# Reading a nanobody's interface with HypA

One isoleucine, on a strand of the target, lies where the nanobody's framework meets its third binding loop, CDR3, and touches both. The target is the hydrogenase maturation nickel metallochaperone HypA from Ravarandavirus. Nothing here is measured: the structures and all effects on binding are a model's predictions.

Target sequence: MIQPETGIADQDLIEFQGYITFDFQDLEQLAGTLEIEKSYAIALAVTLEVAGKCQVDFVAYHKCESGILSEVARNKIGQGFPLLPEICSSCGQEVTRANTEYSFLIKGVKP

Starting nanobody: EVQLVESGGGLVQPGGSLRLSCAASGFNFGDFNNIGWVRRAPGKGEELVARINTVSGSTSYADSVKGRFTISADISKNTAYLQMNSLRVEDTAVYYCAKLMHLSNSDYYVVQHWGQGTLVTVSS

A model of the two together, with the target as the first chain:
């Protein structure tokens, strides 16, 4: 049943929650798997986070020349873009907007 | 409860070979997973040297090791391997088995879980 004030269907919440694991997952990849828009997946994730069922973070990664994305900053969803450090602590290279990627990550919270 | 336990490191002469093993627990290779080997040399950062998709068998390698290193996985044993041939002094490093997460908008990987590492020393 869709709640009019949120536009979120209860059945979609149940199905979405069934795909959440206890490791962090890329929310955009999860949205693609479920064939839903990224913005809707964020709304589902936030609804579940408010209910204490998951944790949703907005994470900045430096693209190291090593082939690894190294986390350089993290905020809770809704806190805006995290402040970037000048230097990647993993590889020592300068962090810039051009060599940084951002992702929403989701992880289930154990009861 | 994800654990990755490496073995097979040691001292070897240049030109020699070693085979590293990574026994995984807390998840199954039969489920879609990316497993990699990351090395850390003294005074250098981390380098993802090899990656395998445990289901499809798709692999990729760093340019520094192409043609010399081969990654493989055995689903039935939940174990990944790195065959290292034609070893060079520059391959000296601690080698970590890693469970990787792919971001949908990137050609790069995030390390979700690290093993404890196994030391490979290539020296005369």
């Amino acid at each position: 049943m869709i709640q009019p004030e949120t536009g979120i269907a209860d059945q979609d919440l149940i199905e979405f929650q069934g795909y959440i694991t206890f490791d962090f997952q890329d929310l955009e990849q999860l949205a693609g798997t479920l064939e839903i828009e990224k913005s809707y997946a964020i709304a589902l994730a936030v609804t579940l986070e408010v209910a204490g069922k998951c944790q949703v973070d907005f994470v900045a990664y430096h693209k190291c020349e090593s082939g690894i994305l190294s986390e350089v900053a993290r905020n809770k969803i809704g806190q805006g873009f995290p402040l970037l450090p000048e230097i990647c602590s993993s590889c020592g290279q300068e962090v810039t907007r051009a060599n940084t990627e951002y992702s929403f990550l989701i992880k289930g919270v154990k009861p | 409860e994800v654990q990755l336990v490496e073995s097979g490191g040691g001292l070897v002469q240049p030109g020699g070979s070693l085979r590293l093993s990574c026994a995984a627990s807390g998840f199954n290779f039969g489920d879609f997973n990316n497993i990699g080997w990351v090395r850390r040399a003294p005074g250098k950062g981390e380098e993802l040297v090899a990656r395998i998709n445990t289901v499809s068998g798709s692999t990729s390698y760093a340019d520094s090791v192409k043609g010399r290193f081969t990654i493989s996985a055995d689903i039935s044993k939940n174990t990944a391997y790195l065959q290292m041939n034609s070893l060079r002094v520059e391959d000296t490093a601690v080698y970590y088995c890693a469970k990787l997460m792919h971001l949908s908008n990137s050609d790069y990987y995030v390390v979700q879980h690290w093993g404890q590492g196994t030391l490979v020393t290539v020296s005369s």

Residues are numbered sequentially along each chain, without an antibody scheme. In the starting model, CDR3 spans the target's strand residues Tyr61, Ile68 and Leu69 and a loop running from Asp23 to Asp26. Every change is made in the nanobody, and each variant is built on and compared with the current lead, initially the starting design.

## CDR3 around target Tyr61 and Asp26

What happens when L103Q and S106R put an amide and a positive charge into CDR3?

Prediction: The pair strongly destabilizes the complex, and no reliable binding arrangement emerges. Binder Leu103 rests against target Asp26, Tyr61, Leu69 and Ser103, whereas binder Ser106 only grazes the surface. Glutamine may suit that partly hydrophobic patch poorly, though the arginine could also be responsible.

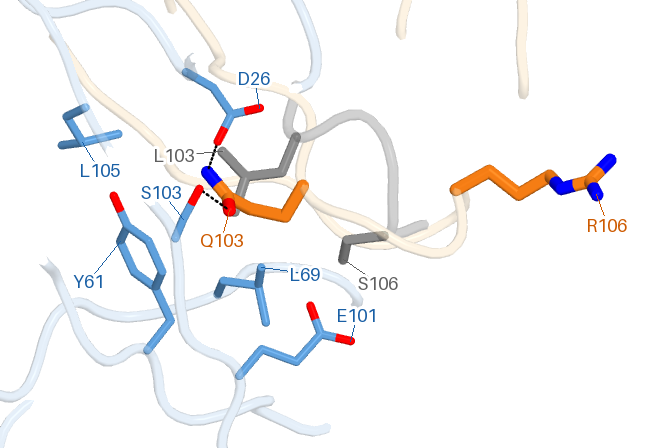
L103Q and S106R near target Tyr61, Leu69 and Glu101, with old side chains gray, new ones orange and target residues blue. Only one of the repeated predictions is pictured each time, with dashes for its possible hydrogen bonds; some don't hold up in repeat predictions, and the text doesn't count them.

How about aromatic rings, with L103W and S104F?

Prediction: The complex is far less stable, and its geometry is uncertain. Binder Ser104 hydrogen-bonds to target Asp26 through both backbone and side chain. Phenylalanine has no hydroxyl to offer, and adjacent rings may crowd the site.

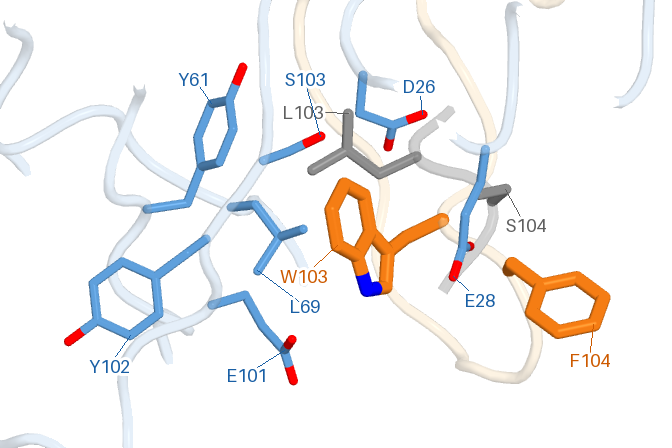
L103W and S104F beside target Asp26, Tyr61 and Leu69.

What follows from N28E in CDR1 together with S104G, V110A and Q112E?

Prediction: These changes greatly destabilize the complex, leaving no dependable structure. Binder Asn28 has no lasting contact, but Val110 lies against target Tyr61 and Leu69, and binder Gln112 hydrogen-bonds to the backbone of target Phe24. Trimming the valine, removing the serine hydroxyl and adding negative charge near an acidic loop could all contribute.

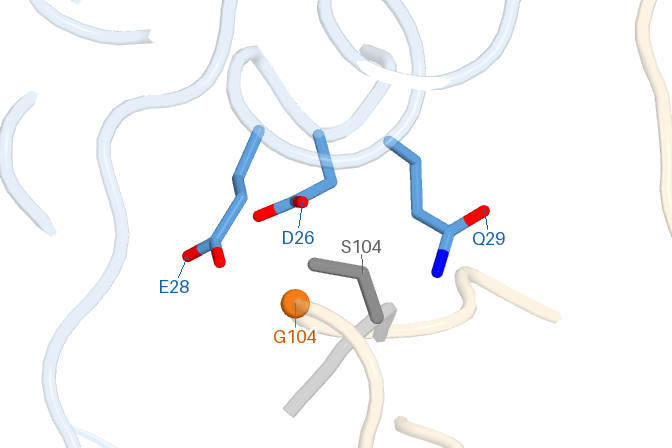
S104G with target Asp26, Glu28 and Gln29.

Suppose CDR3 takes L103P and N105I?

Prediction: The complex is destabilized. Binder Pro103 still meets target Tyr61 and Leu69 but gives up Asp26 and Ser103. The binder also loses Asn105's faint contacts and the side-chain hydrogen bond from Ser104 to target Asp26, suggesting that proline may reshape the turn.

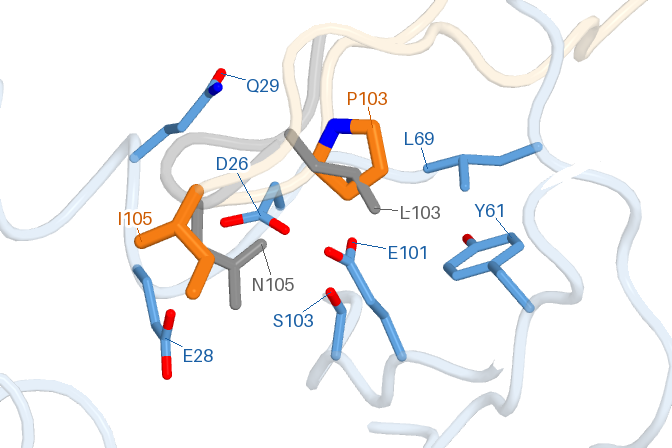
L103P and N105I near target Asp26, Tyr61, Leu69 and Glu101.

And if L103P comes with M101L, S104G and Q112D?

Prediction: The destabilization is large. Binder Leu101 preserves methionine's contacts with target Gln25 and Leu105, but proline again covers less of its patch. Binder Gly104 loses the hydrogen bonds to target Asp26, and binder Asp112 the one to target Phe24. New contacts from binder Phe32 to target Tyr19 and Thr33 apparently cannot compensate.

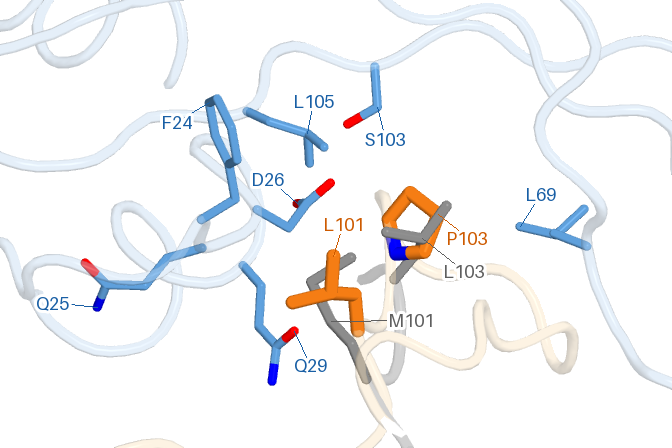
L103P and M101L with target Gln25, Asp26, Leu69 and Leu105.

## CDR3 along the target's Gly67 to Leu69 strand

What do H102T and Y109I do?

Prediction: Stability is essentially unchanged, so the current lead stays. Binder Thr102 hydrogen-bonds to target Gln29, which histidine only brushed. Binder Ile109 extends the backbone pairing from target Leu69 to Gly67 and touches Ile68. These gains seem to be offset as binder Leu48 loses its backbone bond to target Ser66 and binder Tyr108 leaves target Ile68.

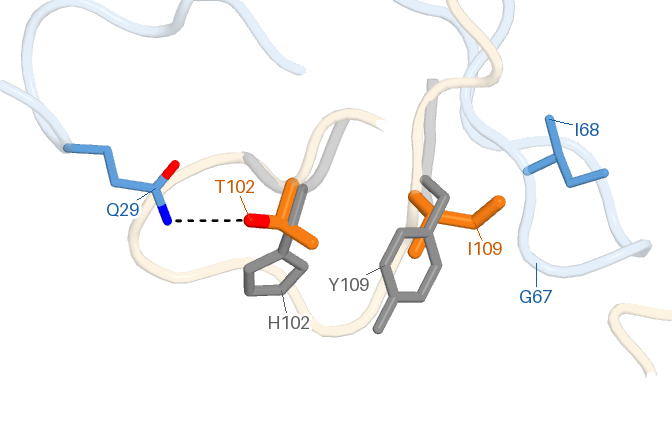
Y109I and H102T beside target Gln29, Gly67 and Ile68.

How does a variant with N105Y, S106R, Y108H and Q112R fare?

Prediction: It destabilizes the complex severely, and the nanobody cannot be placed with confidence. The changes replace binder Tyr108, which spreads over target Lys63, Gly67, Ile68 and Leu69, and the glutamine that bonds to target Phe24. No single change can be blamed.

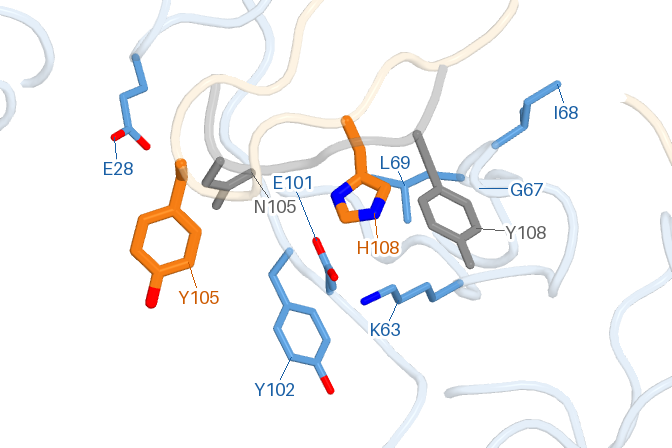
Y108H and N105Y near target Lys63, Ile68, Leu69 and Glu101.

What would you expect from L103I, S104G, S106G and Y108W?

Prediction: Together they stabilize the complex, and this variant becomes the current lead. Binder Ile103 keeps target Asp26, Tyr61 and Leu69, while binder Trp108 adds target Cys64 to tyrosine's contacts. The backbone of binder Gly104 bonds to target Gln29 in place of Asp26, and binder Gly106 has no lasting partner.

Nearby, binder Met101, His102 and Asn105 gain contacts with target Phe24, Gln29 and Glu28, respectively. The glycines may let the loop settle differently, but S104G also appears in destabilizing variants, so the credit belongs to the set.

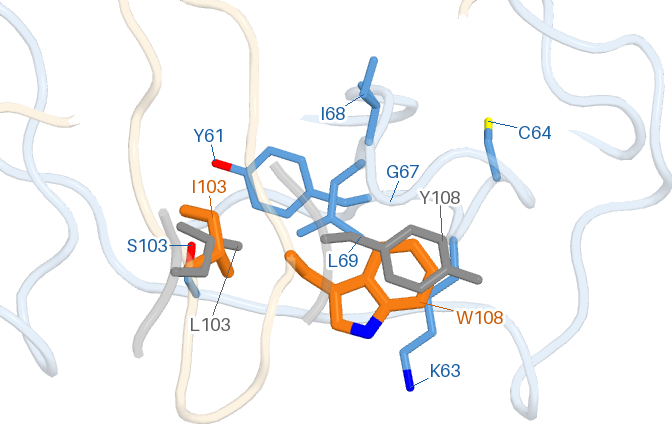
L103I and Y108W with target Tyr61, Lys63, Cys64 and Leu69.

Where does F32W in CDR1, paired with Y109Q, leave the complex?

Prediction: It is destabilized. Neither ring at binder position 32 engages the target steadily. Binder Gln109 keeps the backbone pairing with target Leu69 but drops the bond to Gly67 that tyrosine makes in the current lead. Binder Met101 also leaves target Phe24, and these losses may explain the result.

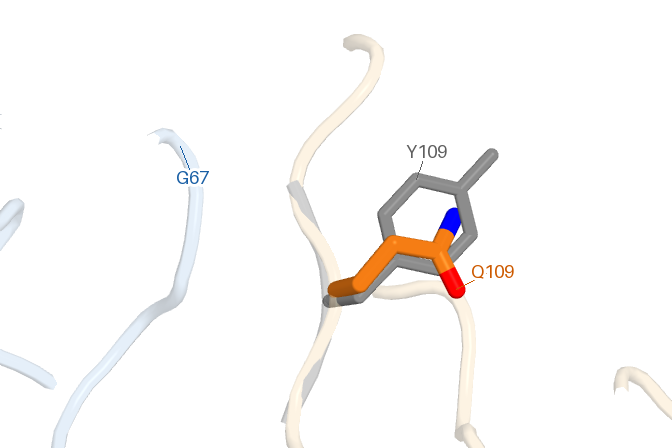
Y109Q beside target Gly67.

What if W108V and Y109T swap neighbouring rings for short, branched side chains?

Prediction: The swap sharply destabilizes the complex, with no trustworthy structure to inspect. Binder Trp108 reaches from target Lys63 and Cys64 across to Leu69. Valine probably cannot cover that surface, although the threonine's share is unknown.

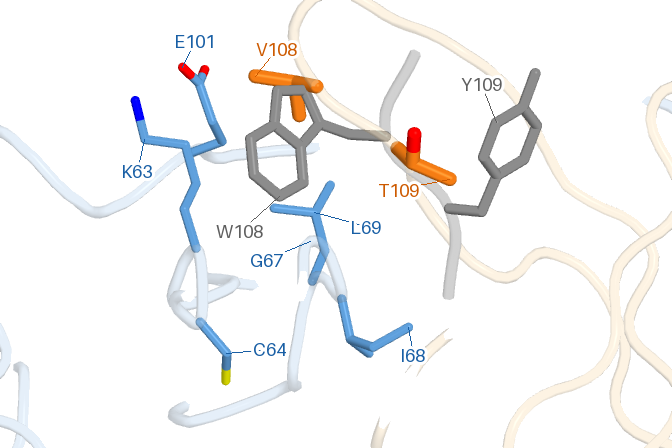
W108V and Y109T near target Lys63, Cys64, Ile68 and Leu69.

## The CDR3 turn between target Gln29 and Glu101

How does the turn respond to G104N and D107L?

Prediction: The complex is strongly destabilized. Binder Asn104 trades target Gln29 for Asp26, Glu28 and the backbone of Tyr102, while binder Leu107 loses aspartate's glancing contact with target Gly67. Binder Met101, His102 and Trp108 release target Phe24, Gln29 and Lys63, respectively. New local contacts seem to come at the expense of the wider fit.

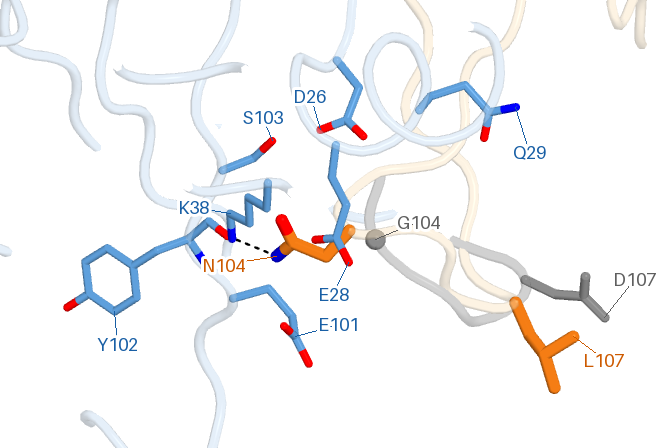
G104N and D107L with target Asp26, Glu28, Gln29 and Tyr102.

What about F32Y, G104F, Y109R and H113D?

Prediction: Stability falls steeply, and the binding arrangement is unresolved. Binder His113 hydrogen-bonds to target Asp23, so an aspartate there could be repelled. Phenylalanine may also disturb the glycine turn, but the effects cannot be separated.

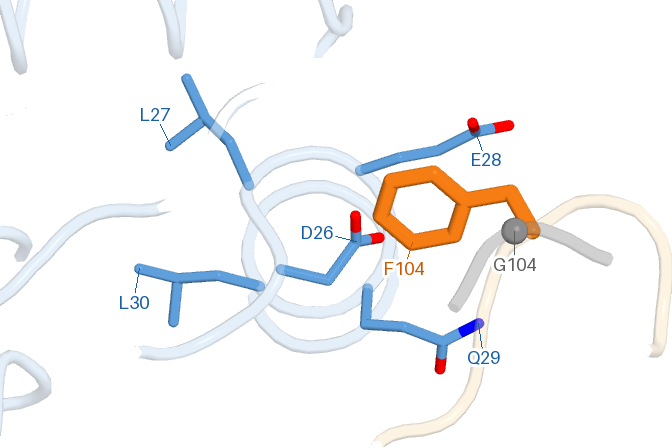
G104F near target Asp26, Glu28 and Gln29, with the variant laid onto the earlier design's pose.

What comes of F32P, L100G, D107P and W108H?

Prediction: This combination destabilizes the complex. Binder His108 retains only target Leu69 from tryptophan's broad footprint, and the other new residues make no lasting contact. Binder Ile103 gains target Ser103, but binder Met101 and His102 lose target Phe24 and Gln29. Glycine and proline may be altering the shape of CDR3.

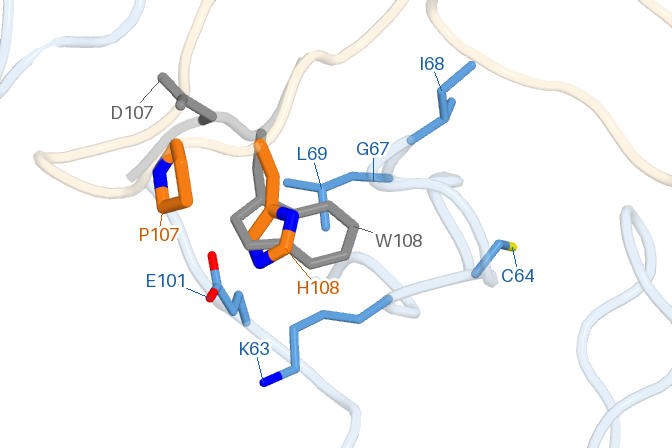
W108H and D107P beside target Lys63, Gly67 and Leu69.

Which way do G104F and Y109I move things?

Prediction: They destabilize the complex. Binder Phe104 lies against target Leu69, Glu101, Tyr102 and Ser103, but its backbone no longer bonds to Gln29. Binder Ile109 loses the pairing with target Gly67, and contacts from other CDR3 residues to target Phe24, Gln29 and Ile68 disappear. Since Y109I appears in a neutral variant, phenylalanine is the likelier cause, though this is unproven.

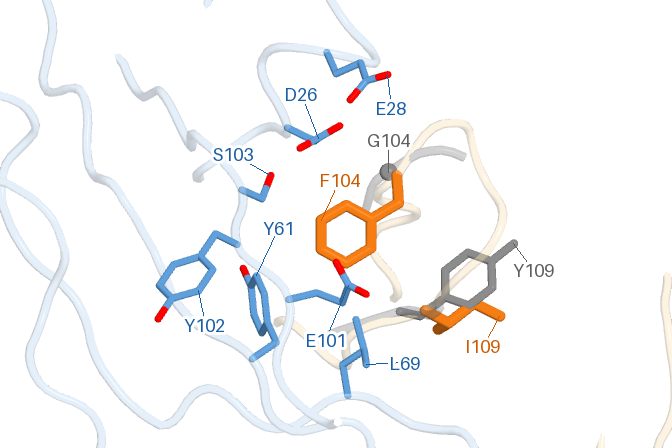
G104F and Y109I with target Leu69, Glu101, Tyr102 and Ser103.

What do F32P and W108H do as a pair?

Prediction: They stabilize the complex, and both pass into the current lead. Binder His108 touches target Leu69 and hydrogen-bonds to Glu101, whose carboxylate suits a donor ring. That may outweigh the smaller footprint and binder Val38's lost contact with target Ile68. Binder Pro32 has no steady partner, so contacts cannot explain any part it plays. The earlier variant with this pair differs only by L100G and D107P, which implicates one or both of those.

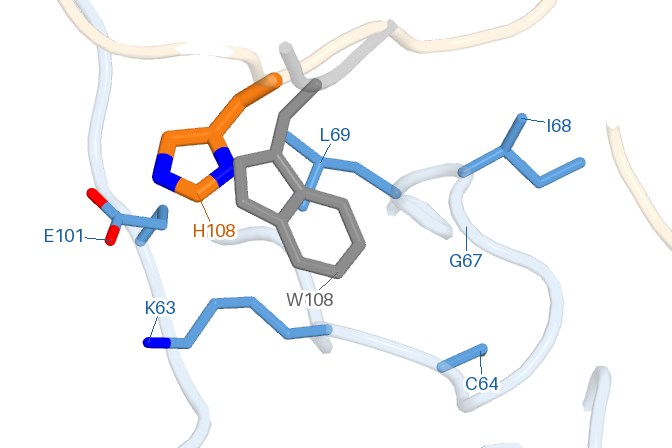
W108H near target Lys63, Leu69 and Glu101.

## The end of CDR3 and target Asp23

What results from G104N, Y109P, V110Y and Q112R?

Prediction: The complex is greatly destabilized and has no convincing geometry. Proline at binder position 109 lacks the backbone NH for strand pairing at target Leu69, and the new tyrosine may crowd target Tyr61. Also replaced are binder Gly104, now bonded to target Asp26 and Gln29, and binder Gln112, bonded to target Asp23 and Phe24.

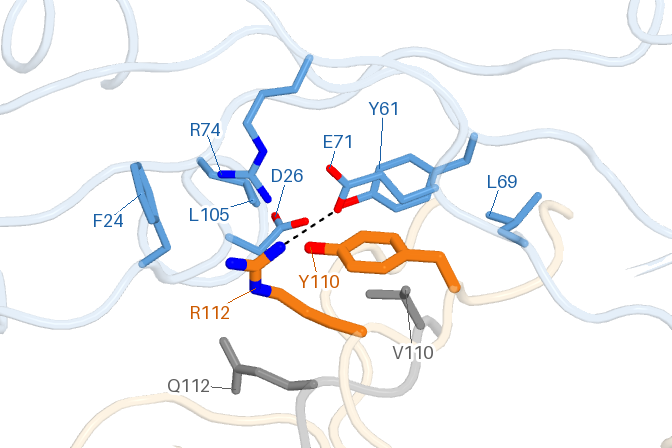
V110Y and Q112R with target Phe24, Tyr61 and Leu69.

How do G106S and H113Y affect the interface?

Prediction: They stabilize the complex and are kept. The restored binder Ser106 hydrogen-bonds to target Glu101, while binder Tyr113 both bonds to target Asp23 and rests against it. Binder Asp107 gains a salt bridge to target Lys63, and framework Val38 and Glu46 replace Leu48 against target Ile68. These gains plausibly outweigh losses such as binder Asn105's bond to target Glu28.

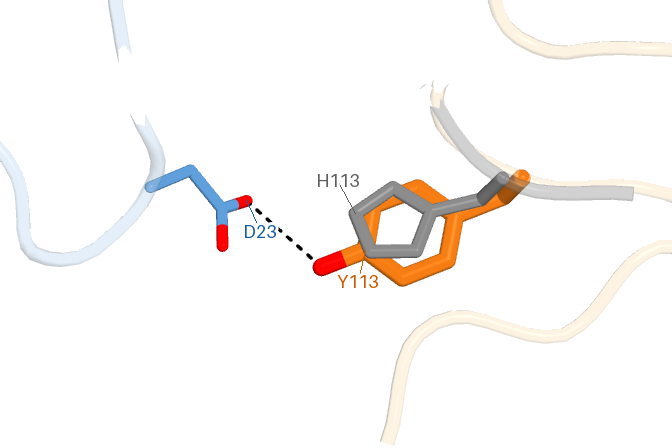
H113Y beside target Asp23.

## The whole interface

That variant is the best overall. It differs from the start by F32P, L103I, S104G, Y108H and H113Y, and is predicted to form a far more stable complex, with a confidently modelled interface.

Final nanobody: EVQLVESGGGLVQPGGSLRLSCAASGFNFGDPNNIGWVRRAPGKGEELVARINTVSGSTSYADSVKGRFTISADISKNTAYLQMNSLRVEDTAVYYCAKLMHIGNSDHYVVQYWGQGTLVTVSS

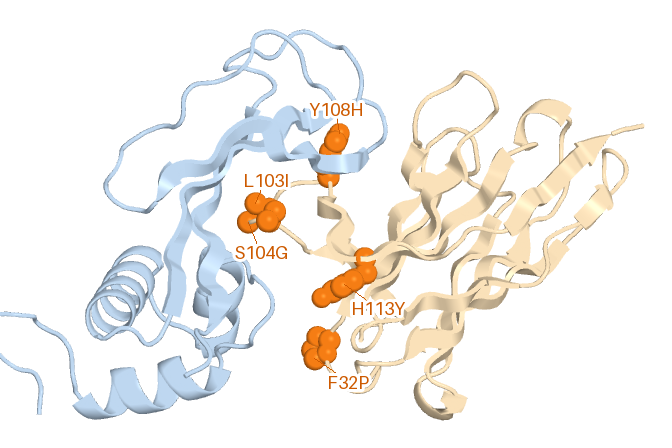
The final complex, with the target pale blue, the binder pale orange and side chains that differ from the start as orange spheres.

So what does HypA want from a binder? At the centre, the predictions favor medium-sized hydrophobic side chains: binder Ile103 and Val110 against target Tyr61 and Leu69, binder Val38 and Val111 against target Ile68, and binder Met101 against target Gln25 and Leu105. The backbones of binder Leu48 and Tyr109 pair with the target between Ser66 and Leu69, and every lead has a ring at binder position 108.

Around this centre, they favor polar partners: binder His102 and the Gly104 backbone for target Gln29 and Asp26, binder Ser106 for target Glu101, and binder Asp107 for target Lys63. Binder Gln112 and Tyr113 serve the target's Phe24 backbone and Asp23.

They disfavor variants with glutamine, tryptophan or proline at binder position 103, phenylalanine or asparagine at 104, valine at 108, proline at 109, a charge at 112 or aspartate at 113. Each of these comes with other changes, so the preferences are inferred from combinations and may depend on the rest of the loop.